Interviewer: How does a small protein grip a surface where oily side chains, which favor burial, lie among charges, which favor water? That is the problem on this winged helix-turn-helix transcriptional regulator from Alphaproteobacteria.

The target is: MEFRRLLHGLMSYGRMINDIRSYFAEMLGISGVQYEILMAVQRLEGTEGISVSDTANWIRRSPAFVTNEVKALRSARLLTKEKAQDDRRKVLLRLTSMARKRIAELAPVQRDVNDLLFETLSAGEFKTMVKLIDQLLPCGEKALHRIELLKLESGG

The starting 64-residue minibinder is: MTKEEARAELRRIARRLLRESGGRVTEEVRKAFDEAVLEIAEANGFNGSFISDVMSEPLVELAA

Folding the sequences together gives this model.
């Protein structure tokens, strides 16, 4: 029964994280996936900005998916695309000043809520959790790929 | 050390890492910073709330 508890626990905790994300996304007037992209750009833009492909890698989505959602975020004036100064062929995403202000207003509430998510974990337990998640994600990718192969076999 | 002192030390680390990378938040920069957060938290008995707070803050804003 430990397997069933683990699987249900992972699914339930993931749903809770998504519900929290959706709450904050609604406060910004965007979708949950758009919020995920906006937060990734905030974390990773540095002083230069971040590419669509690097953003996609961070959130584990296709670049095409991210490109499509970035259109909506630009229309909402939350992101810009800017050419890199050292390579004008390279396009980088950055937060607008409006996005920075709105996120800053949200940040105290985000911190207050998010502090609860990991409060019971020691630093060692947190480190182990990160390691285990990093190990499992490639397994999940393999399992999804196997399903795609099964679809082709039944179709062929 | 206190959480305030630890955050001050982590700000200094973030500033150094960003200077060395030319302001780019590369995978290597993020990994090095996250390792420093975990080392400091473990050494001082800070919990997952401290770790998630610091790791979730944009490095550029932390370093400012």
């Amino acid at each position: 029964m430990e397997f069933r508890r683990l699987l249900h626990g992972l699914m339930s905790y993931g749903r809770m994280i998504n519900d929290i994300r959706s709450y904050f996304a609604e406060m910004l007037g965007i979708s949950g996936v758009q919020y995920e992209i906006l937060m990734a750009v905030q974390r990773l833009e540095g002083t230069e900005g971040i590419s669509v492909s690097d953003t996609a890698n961070w959130i584990r989505r296709s670049p095409a998916f991210v490109t499509n959602e970035v259109k909506a975020l630009r229309s909402a004036r939350l992101l810009t695309k800017e050419k890199a100064q050292d390579d004008r062929r390279k396009v980088l995403l950055r937060l607008t000043s409006m996005a920075r202000k709105r996120i800053a207003e949200l940040a105290p509430v985000q911190r207050d809520v998010n502090d609860l998510l990991f409060e019971t974990l020691s630093a060692g337990e947190f480190k182990t959790m990160v390691k285990l998640i990093d190990q499992l994600l490639p397994c999940g990718e393999k399992a999804l790929h196997r399903i795609e192969l099964l679809k082709l076999e039944s179709g062929g | 050390m206190t959480k305030e002192e630890a955050r001050a030390e982590l700000r200094r680390i973030a500033r150094r890492l960003l200077r060395e990378s030319g302001g780019r938040v590369t995978e290597e920069v993020r990994k090095a910073f996250d390792e420093a957060v975990l080392e400091i938290a473990e050494a001082n008995g800070f919990n997952g709330s401290f770790i998630s707070d610091v790791m979730s803050e944009p490095l550029v804003e932390l370093a400012a």

Designer: Every structure and outcome here is computed, with no experiment behind it. Initially, the binder's third helix lies against target F118, A123 and F126, with target R111 and D115 alongside. We compare each mutant with the template, the best design so far.

Interviewer: Do the binder swaps V29→A and I51→V help or hurt?

Designer: They hurt predicted binding. Position 29, in helix 2, has no steady target contact, and the smaller valine in helix 3 still meets target A123 and F126. The contacts don't explain the decline.

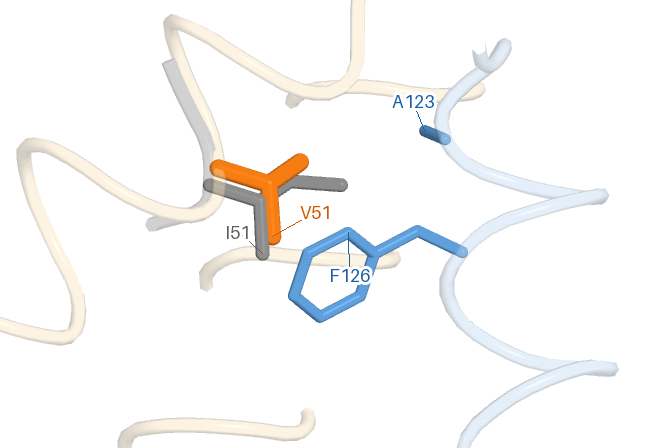
I51→V beside target A123 and F126, with the old side chain gray, the new orange and target residues blue. These views use one predicted model apiece and draw its polar contacts as dashes; only those that persist from model to model count as bonds in the text.

Interviewer: What happens with E42→K and V60→S?

Designer: Binding is expected to deteriorate. Reversing the charge in helix 2 removes glancing contacts with target G124 and K127, and the two lysines may repel. In helix 4, serine still touches target G46 but offers less nonpolar surface.

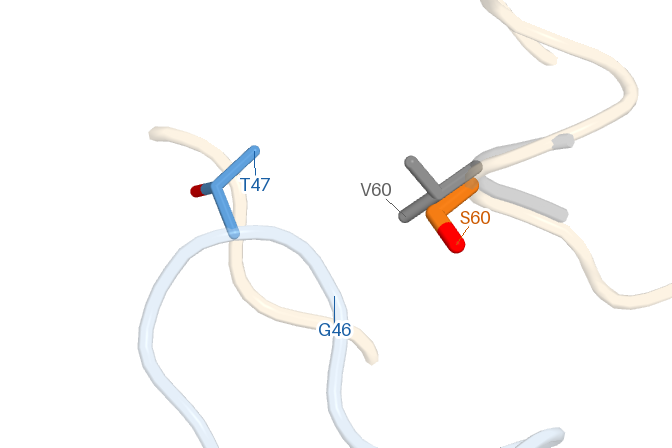
V60→S beside target G46 and T47.

Interviewer: Is L38→Y with S52→Q an improvement?

Designer: No, it is predicted to be roughly equal, so the template stays. Tyrosine in helix 2 keeps target K127 and adds F126, while glutamine in helix 3 keeps target F118 and adds N114. Extra contacts alone guarantee nothing.

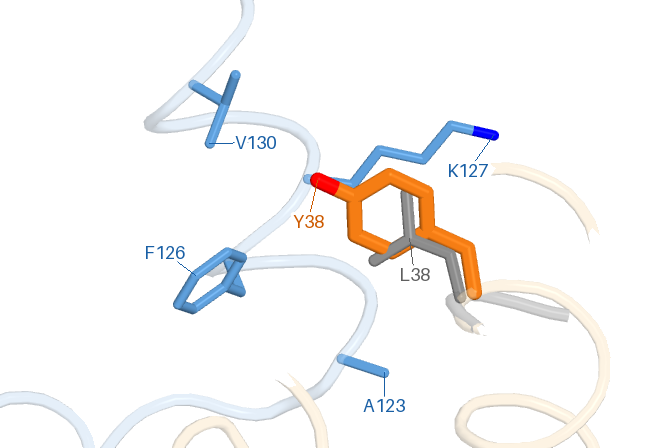
L38→Y beside target F126 and K127.

Interviewer: Is L38→Y with D53→F and E57→Q an upgrade or a downgrade?

Designer: A predicted upgrade, and all three enter the template. Y38 again spans target F126 and K127. F53 trades a salt bridge to target R111 for packing alone, but removes a negative charge near target D115, plausibly easing repulsion. Loop position 57 makes no lasting contact either way.

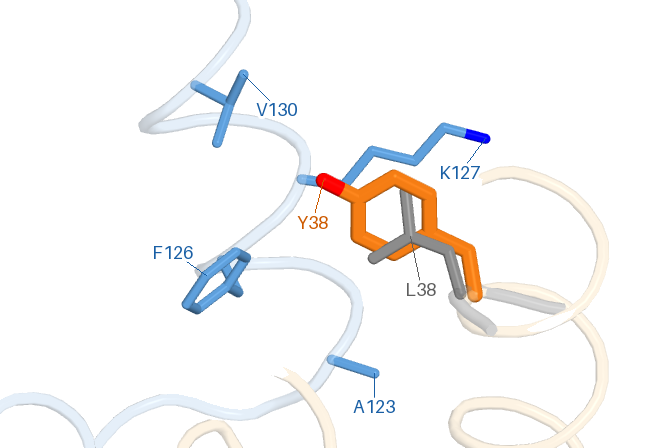
L38→Y among target A123, F126, K127 and V130.

Interviewer: I need something at least as good as the template. Do V25→W, E35→Q and N47→R clear that bar?

Designer: No, the prediction falls short. Loop residue 25 leaves target L44, and neutral Q35 loses the salt bridge to target K127. At loop position 47, the hydrogen bond moves from the backbone of target E119 to that of T120. Any of these could matter.

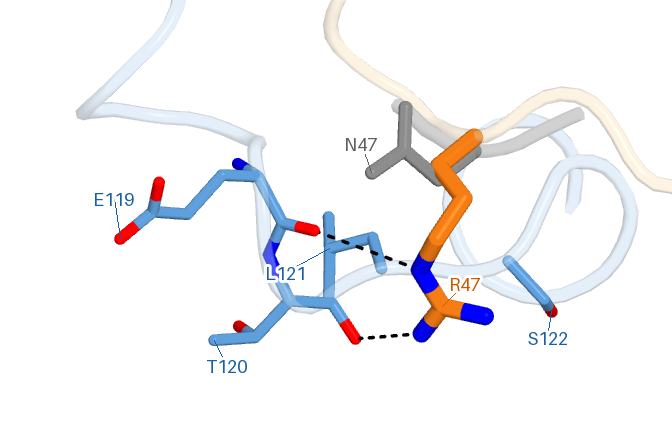
N47→R beside target E119, T120 and S122.

Interviewer: Do S49→I and V60→L help or hurt?

Designer: They hurt badly in the model. Leucine reaches target T47 as well as G46, but isoleucine lacks the hydroxyl that bonds S49 to the backbone of target D115. That lost bond is a likely cost.

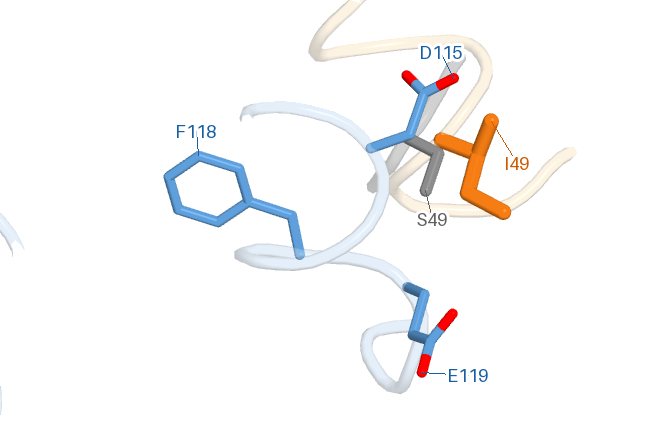
S49→I beside target D115, F118 and E119.

Interviewer: What becomes of binding with Y38→Q and A41→M?

Designer: It is predicted to deteriorate sharply, with no reliable bound arrangement. Glutamine removes the ring against target F126 and K127, and methionine may crowd a spot where alanine only grazes target A123.

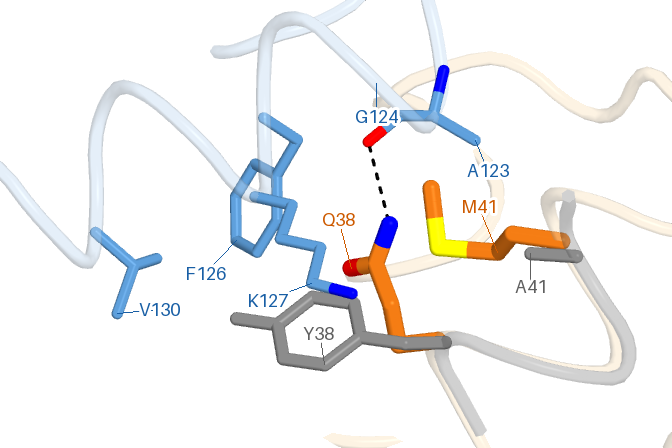
Y38→Q and A41→M near target A123, F126 and K127.

Interviewer: Do G23→Y, M55→Q and P58→Q improve on the template?

Designer: No, the model shows a large step backward. Q55 and Q58 gain hydrogen bonds to target R43 and E45, but position 23 loses its backbone bond to target T47, and binder V25 and R30 also lose packing. Glycine and proline may help shape their loops.

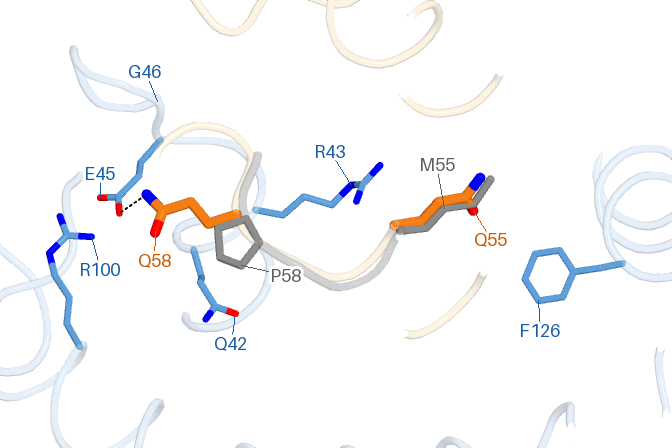
P58→Q and M55→Q near target Q42, R43 and E45.

Interviewer: Upgrade or downgrade for I51→A with F53→D?

Designer: A steep predicted downgrade. Alanine loses target A123 and scarcely reaches F126, while aspartate returns a negative charge beside target D115. Poorer packing and repulsion may both contribute.

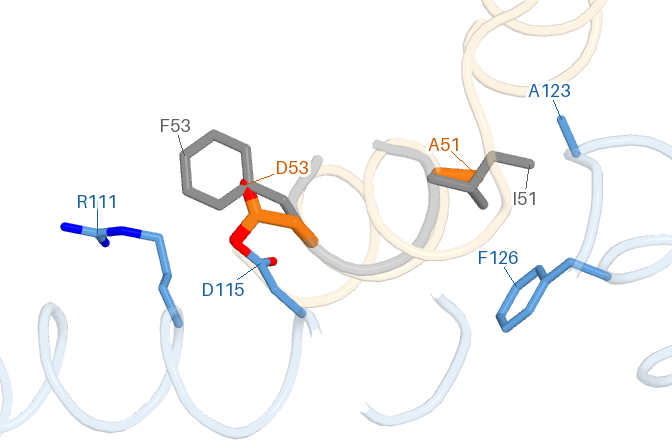
F53→D and I51→A near target R111, D115, A123 and F126.

Interviewer: Does Y38→E with F46→M at least match the template?

Designer: No, it is predicted to fall far short, without a convincing placement. A charge replaces the ring against target F126, probably a poor trade. Loop residue F46 only brushes target A123, but might support the binder's fold.

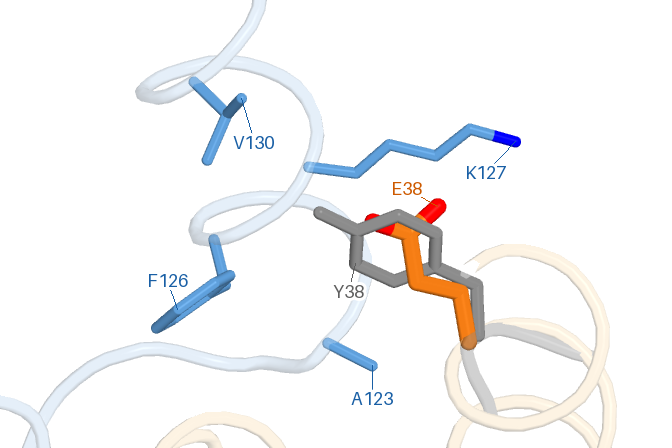
Y38→E laid onto the earlier design's pose, near target F126 and K127.

Interviewer: Do G22→I and Y38→H help or hurt?

Designer: They are expected to hurt. Histidine still meets target F126 and K127, and position 22 still skims target T47, so the contacts leave this unexplained. A smaller, more polar ring or a stiffer loop could be responsible.

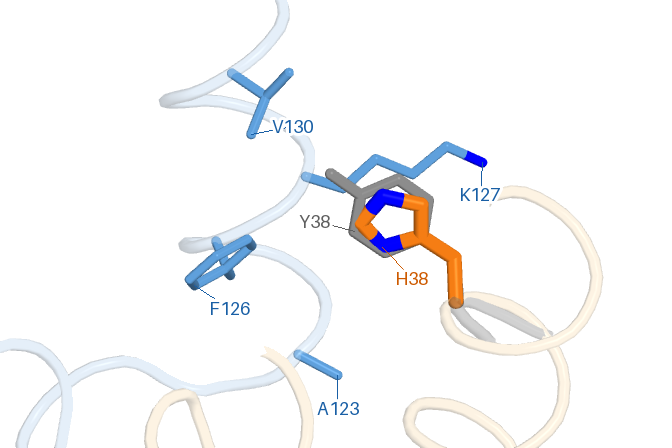
Y38→H beside target F126 and K127.

Interviewer: What happens when I51→V accompanies V60→L?

Designer: Predicted binding improves, and both join the template. Valine retains target A123 and F126, leucine adds target T47, and binder S52 now reaches target F126. Each swap also appears in an earlier losing mutant, so the accompanying changes seem to matter.

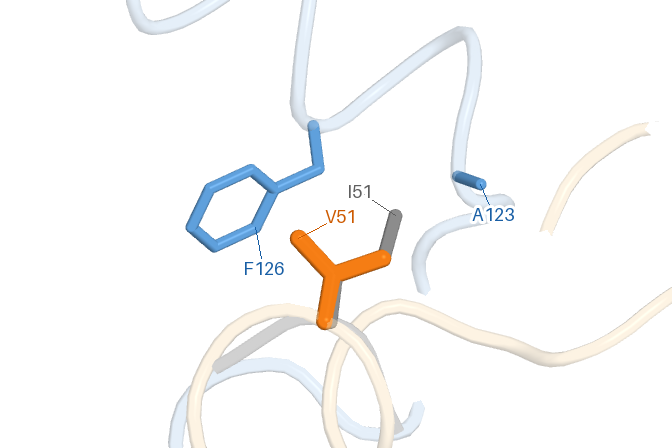
I51→V beside target A123 and F126.

Interviewer: Is N47→S with V51→I an improvement?

Designer: No, a long step backward in the prediction. Serine, perhaps too short, loses the bond to the backbone of target E119. Isoleucine keeps valine's partners, though binder S52 loses target F126.

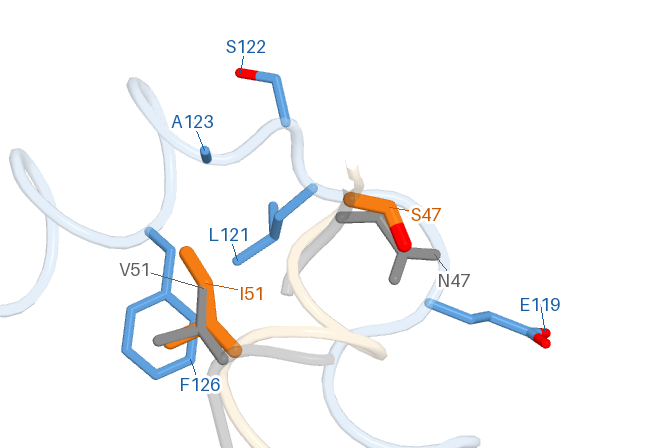
N47→S and V51→I near target E119, A123 and F126.

Interviewer: Are N47→H and L60→Q an upgrade or a downgrade?

Designer: A severe computed downgrade, leaving the placement uncertain. Histidine may not reproduce asparagine's bond to target E119, and glutamine puts a polar group where leucine meets target G46 and T47.

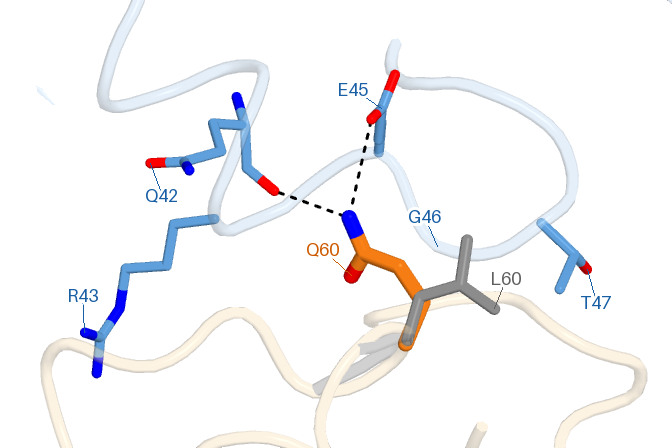
L60→Q near target G46 and T47.

Interviewer: Does V29→A with R30→Y meet the template's standard?

Designer: Yes, it is predicted to surpass it, and both carry forward. R30 rests on target L44 and W58, whereas tyrosine lies against target R43 and L44 and bonds to the R43 backbone. That may outweigh binder G23 losing its bonds to target T47. Position 29 still has no steady contact.

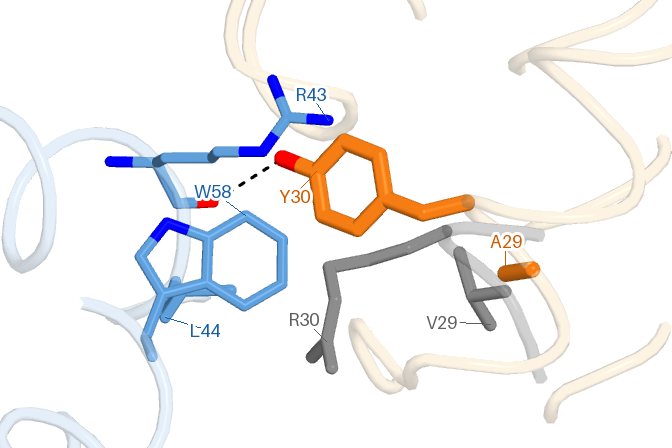
R30→Y and V29→A near target R43, L44 and W58.

Interviewer: Do Y30→R and N47→S help or hurt?

Designer: They greatly hurt modelled binding. The side-chain bonds to the backbones of target R43 and E119 both vanish. Bonds gained by binder G23 and S49 apparently cannot compensate.

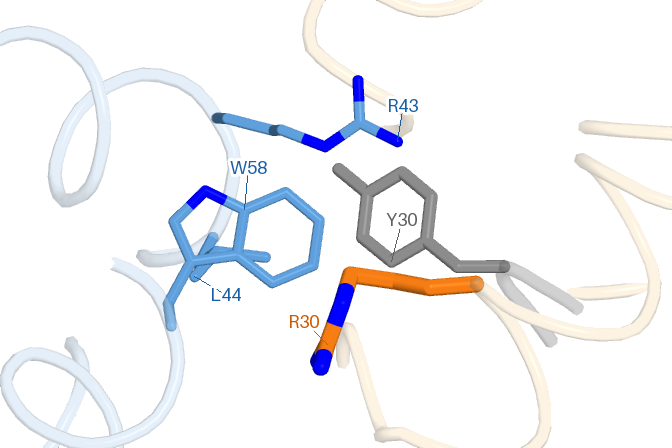
Y30→R near target R43, L44 and W58.

Interviewer: What happens with V25→A, Y38→D and A41→E?

Designer: Expected binding deteriorates markedly, and no dependable complex emerges. Alanine trims the side chain that meets target L44 and G46, while the two acids may be costly to bury near target A123 and F126.

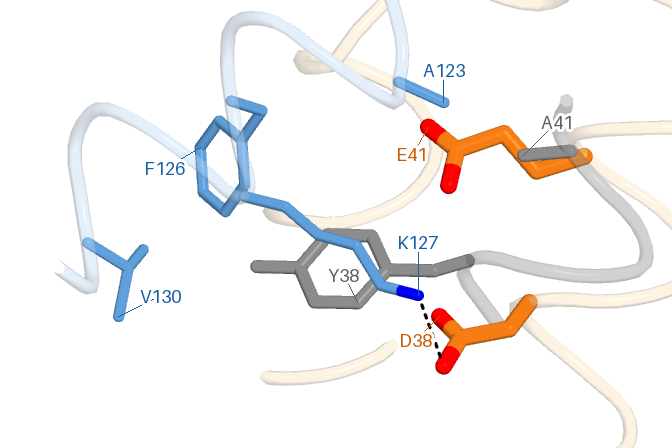
Y38→D and A41→E near target A123, F126 and K127.

Interviewer: Is R7→V with S52→F an improvement?

Designer: Yes, a predicted improvement, and both are kept. Valine removes a helix 1 positive charge near target R111. Phenylalanine keeps target F118 and F126 and adds N114. Less repulsion, aromatic packing or both could explain it.

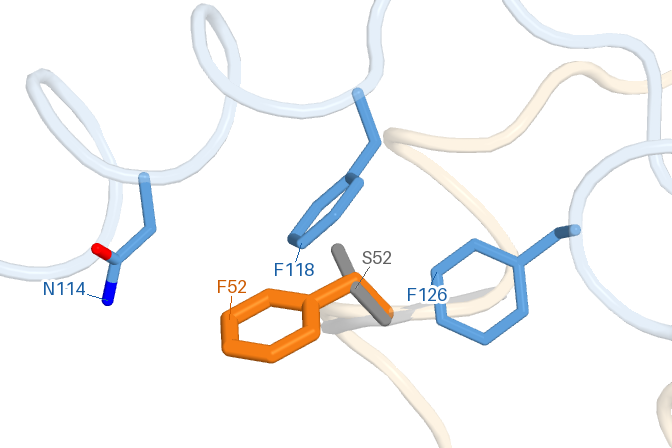
S52→F beside target N114, F118 and F126.

Interviewer: Is A41→S with F52→P an upgrade or a downgrade?

Designer: A major predicted downgrade, with no trustworthy bound structure. Proline removes the ring against target F118 and F126 and may distort helix 3. Serine adds polarity near target A123, with unknown effect.

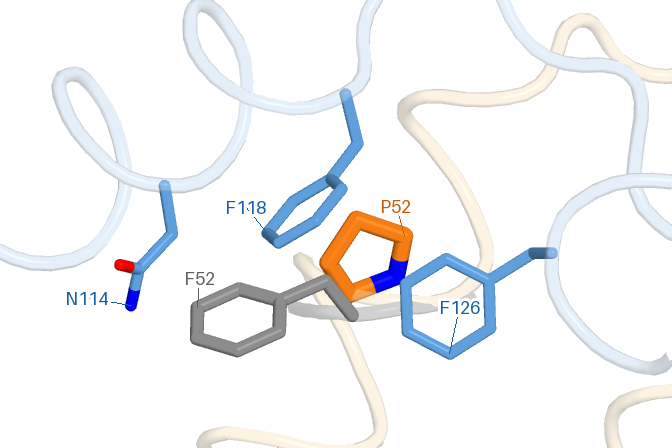
F52→P beside target N114, F118 and F126.

Interviewer: Which design comes out best overall?

Designer: The one carrying R7→V, V29→A, R30→Y, L38→Y, I51→V, S52→F, D53→F, E57→Q and V60→L. It is predicted to be far better than the start, with a confidently modelled interface.

Its sequence is: MTKEEAVAELRRIARRLLRESGGRVTEEAYKAFDEAVYEIAEANGFNGSFVFFVMSQPLLELAA

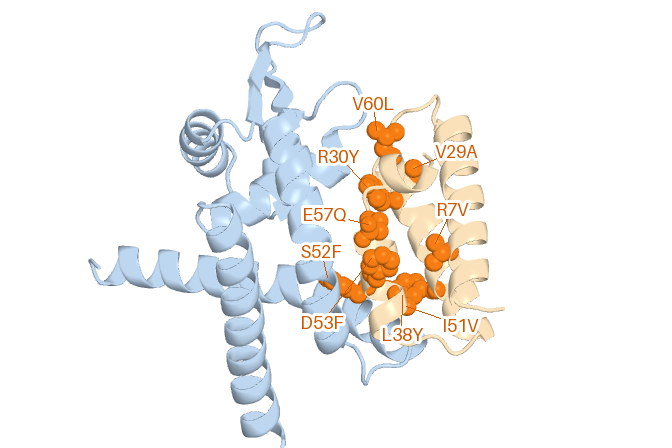
The final complex, target pale blue and binder pale orange, with side chains that differ from the start as orange spheres.

Interviewer: So what does this target want from a binder?

Designer: The predictions favor aromatic Y38 and F52 with compact, nonpolar V51 around target F126, plus F53 against target R111 and Y30 against target R43 and L44. They favor hydrogen bonds to the target's backbone from Y30, N47, G48 and S49, and a salt bridge from E35 to target K127. Nonpolar V25 and L60 cover target G46.

They argue against like charges near target R111 and D115, smaller polar or acidic residues at binder position 38, replacing N47 or S49, and proline within helix 3. Because every mutant combines swaps, each single-position preference remains an inference.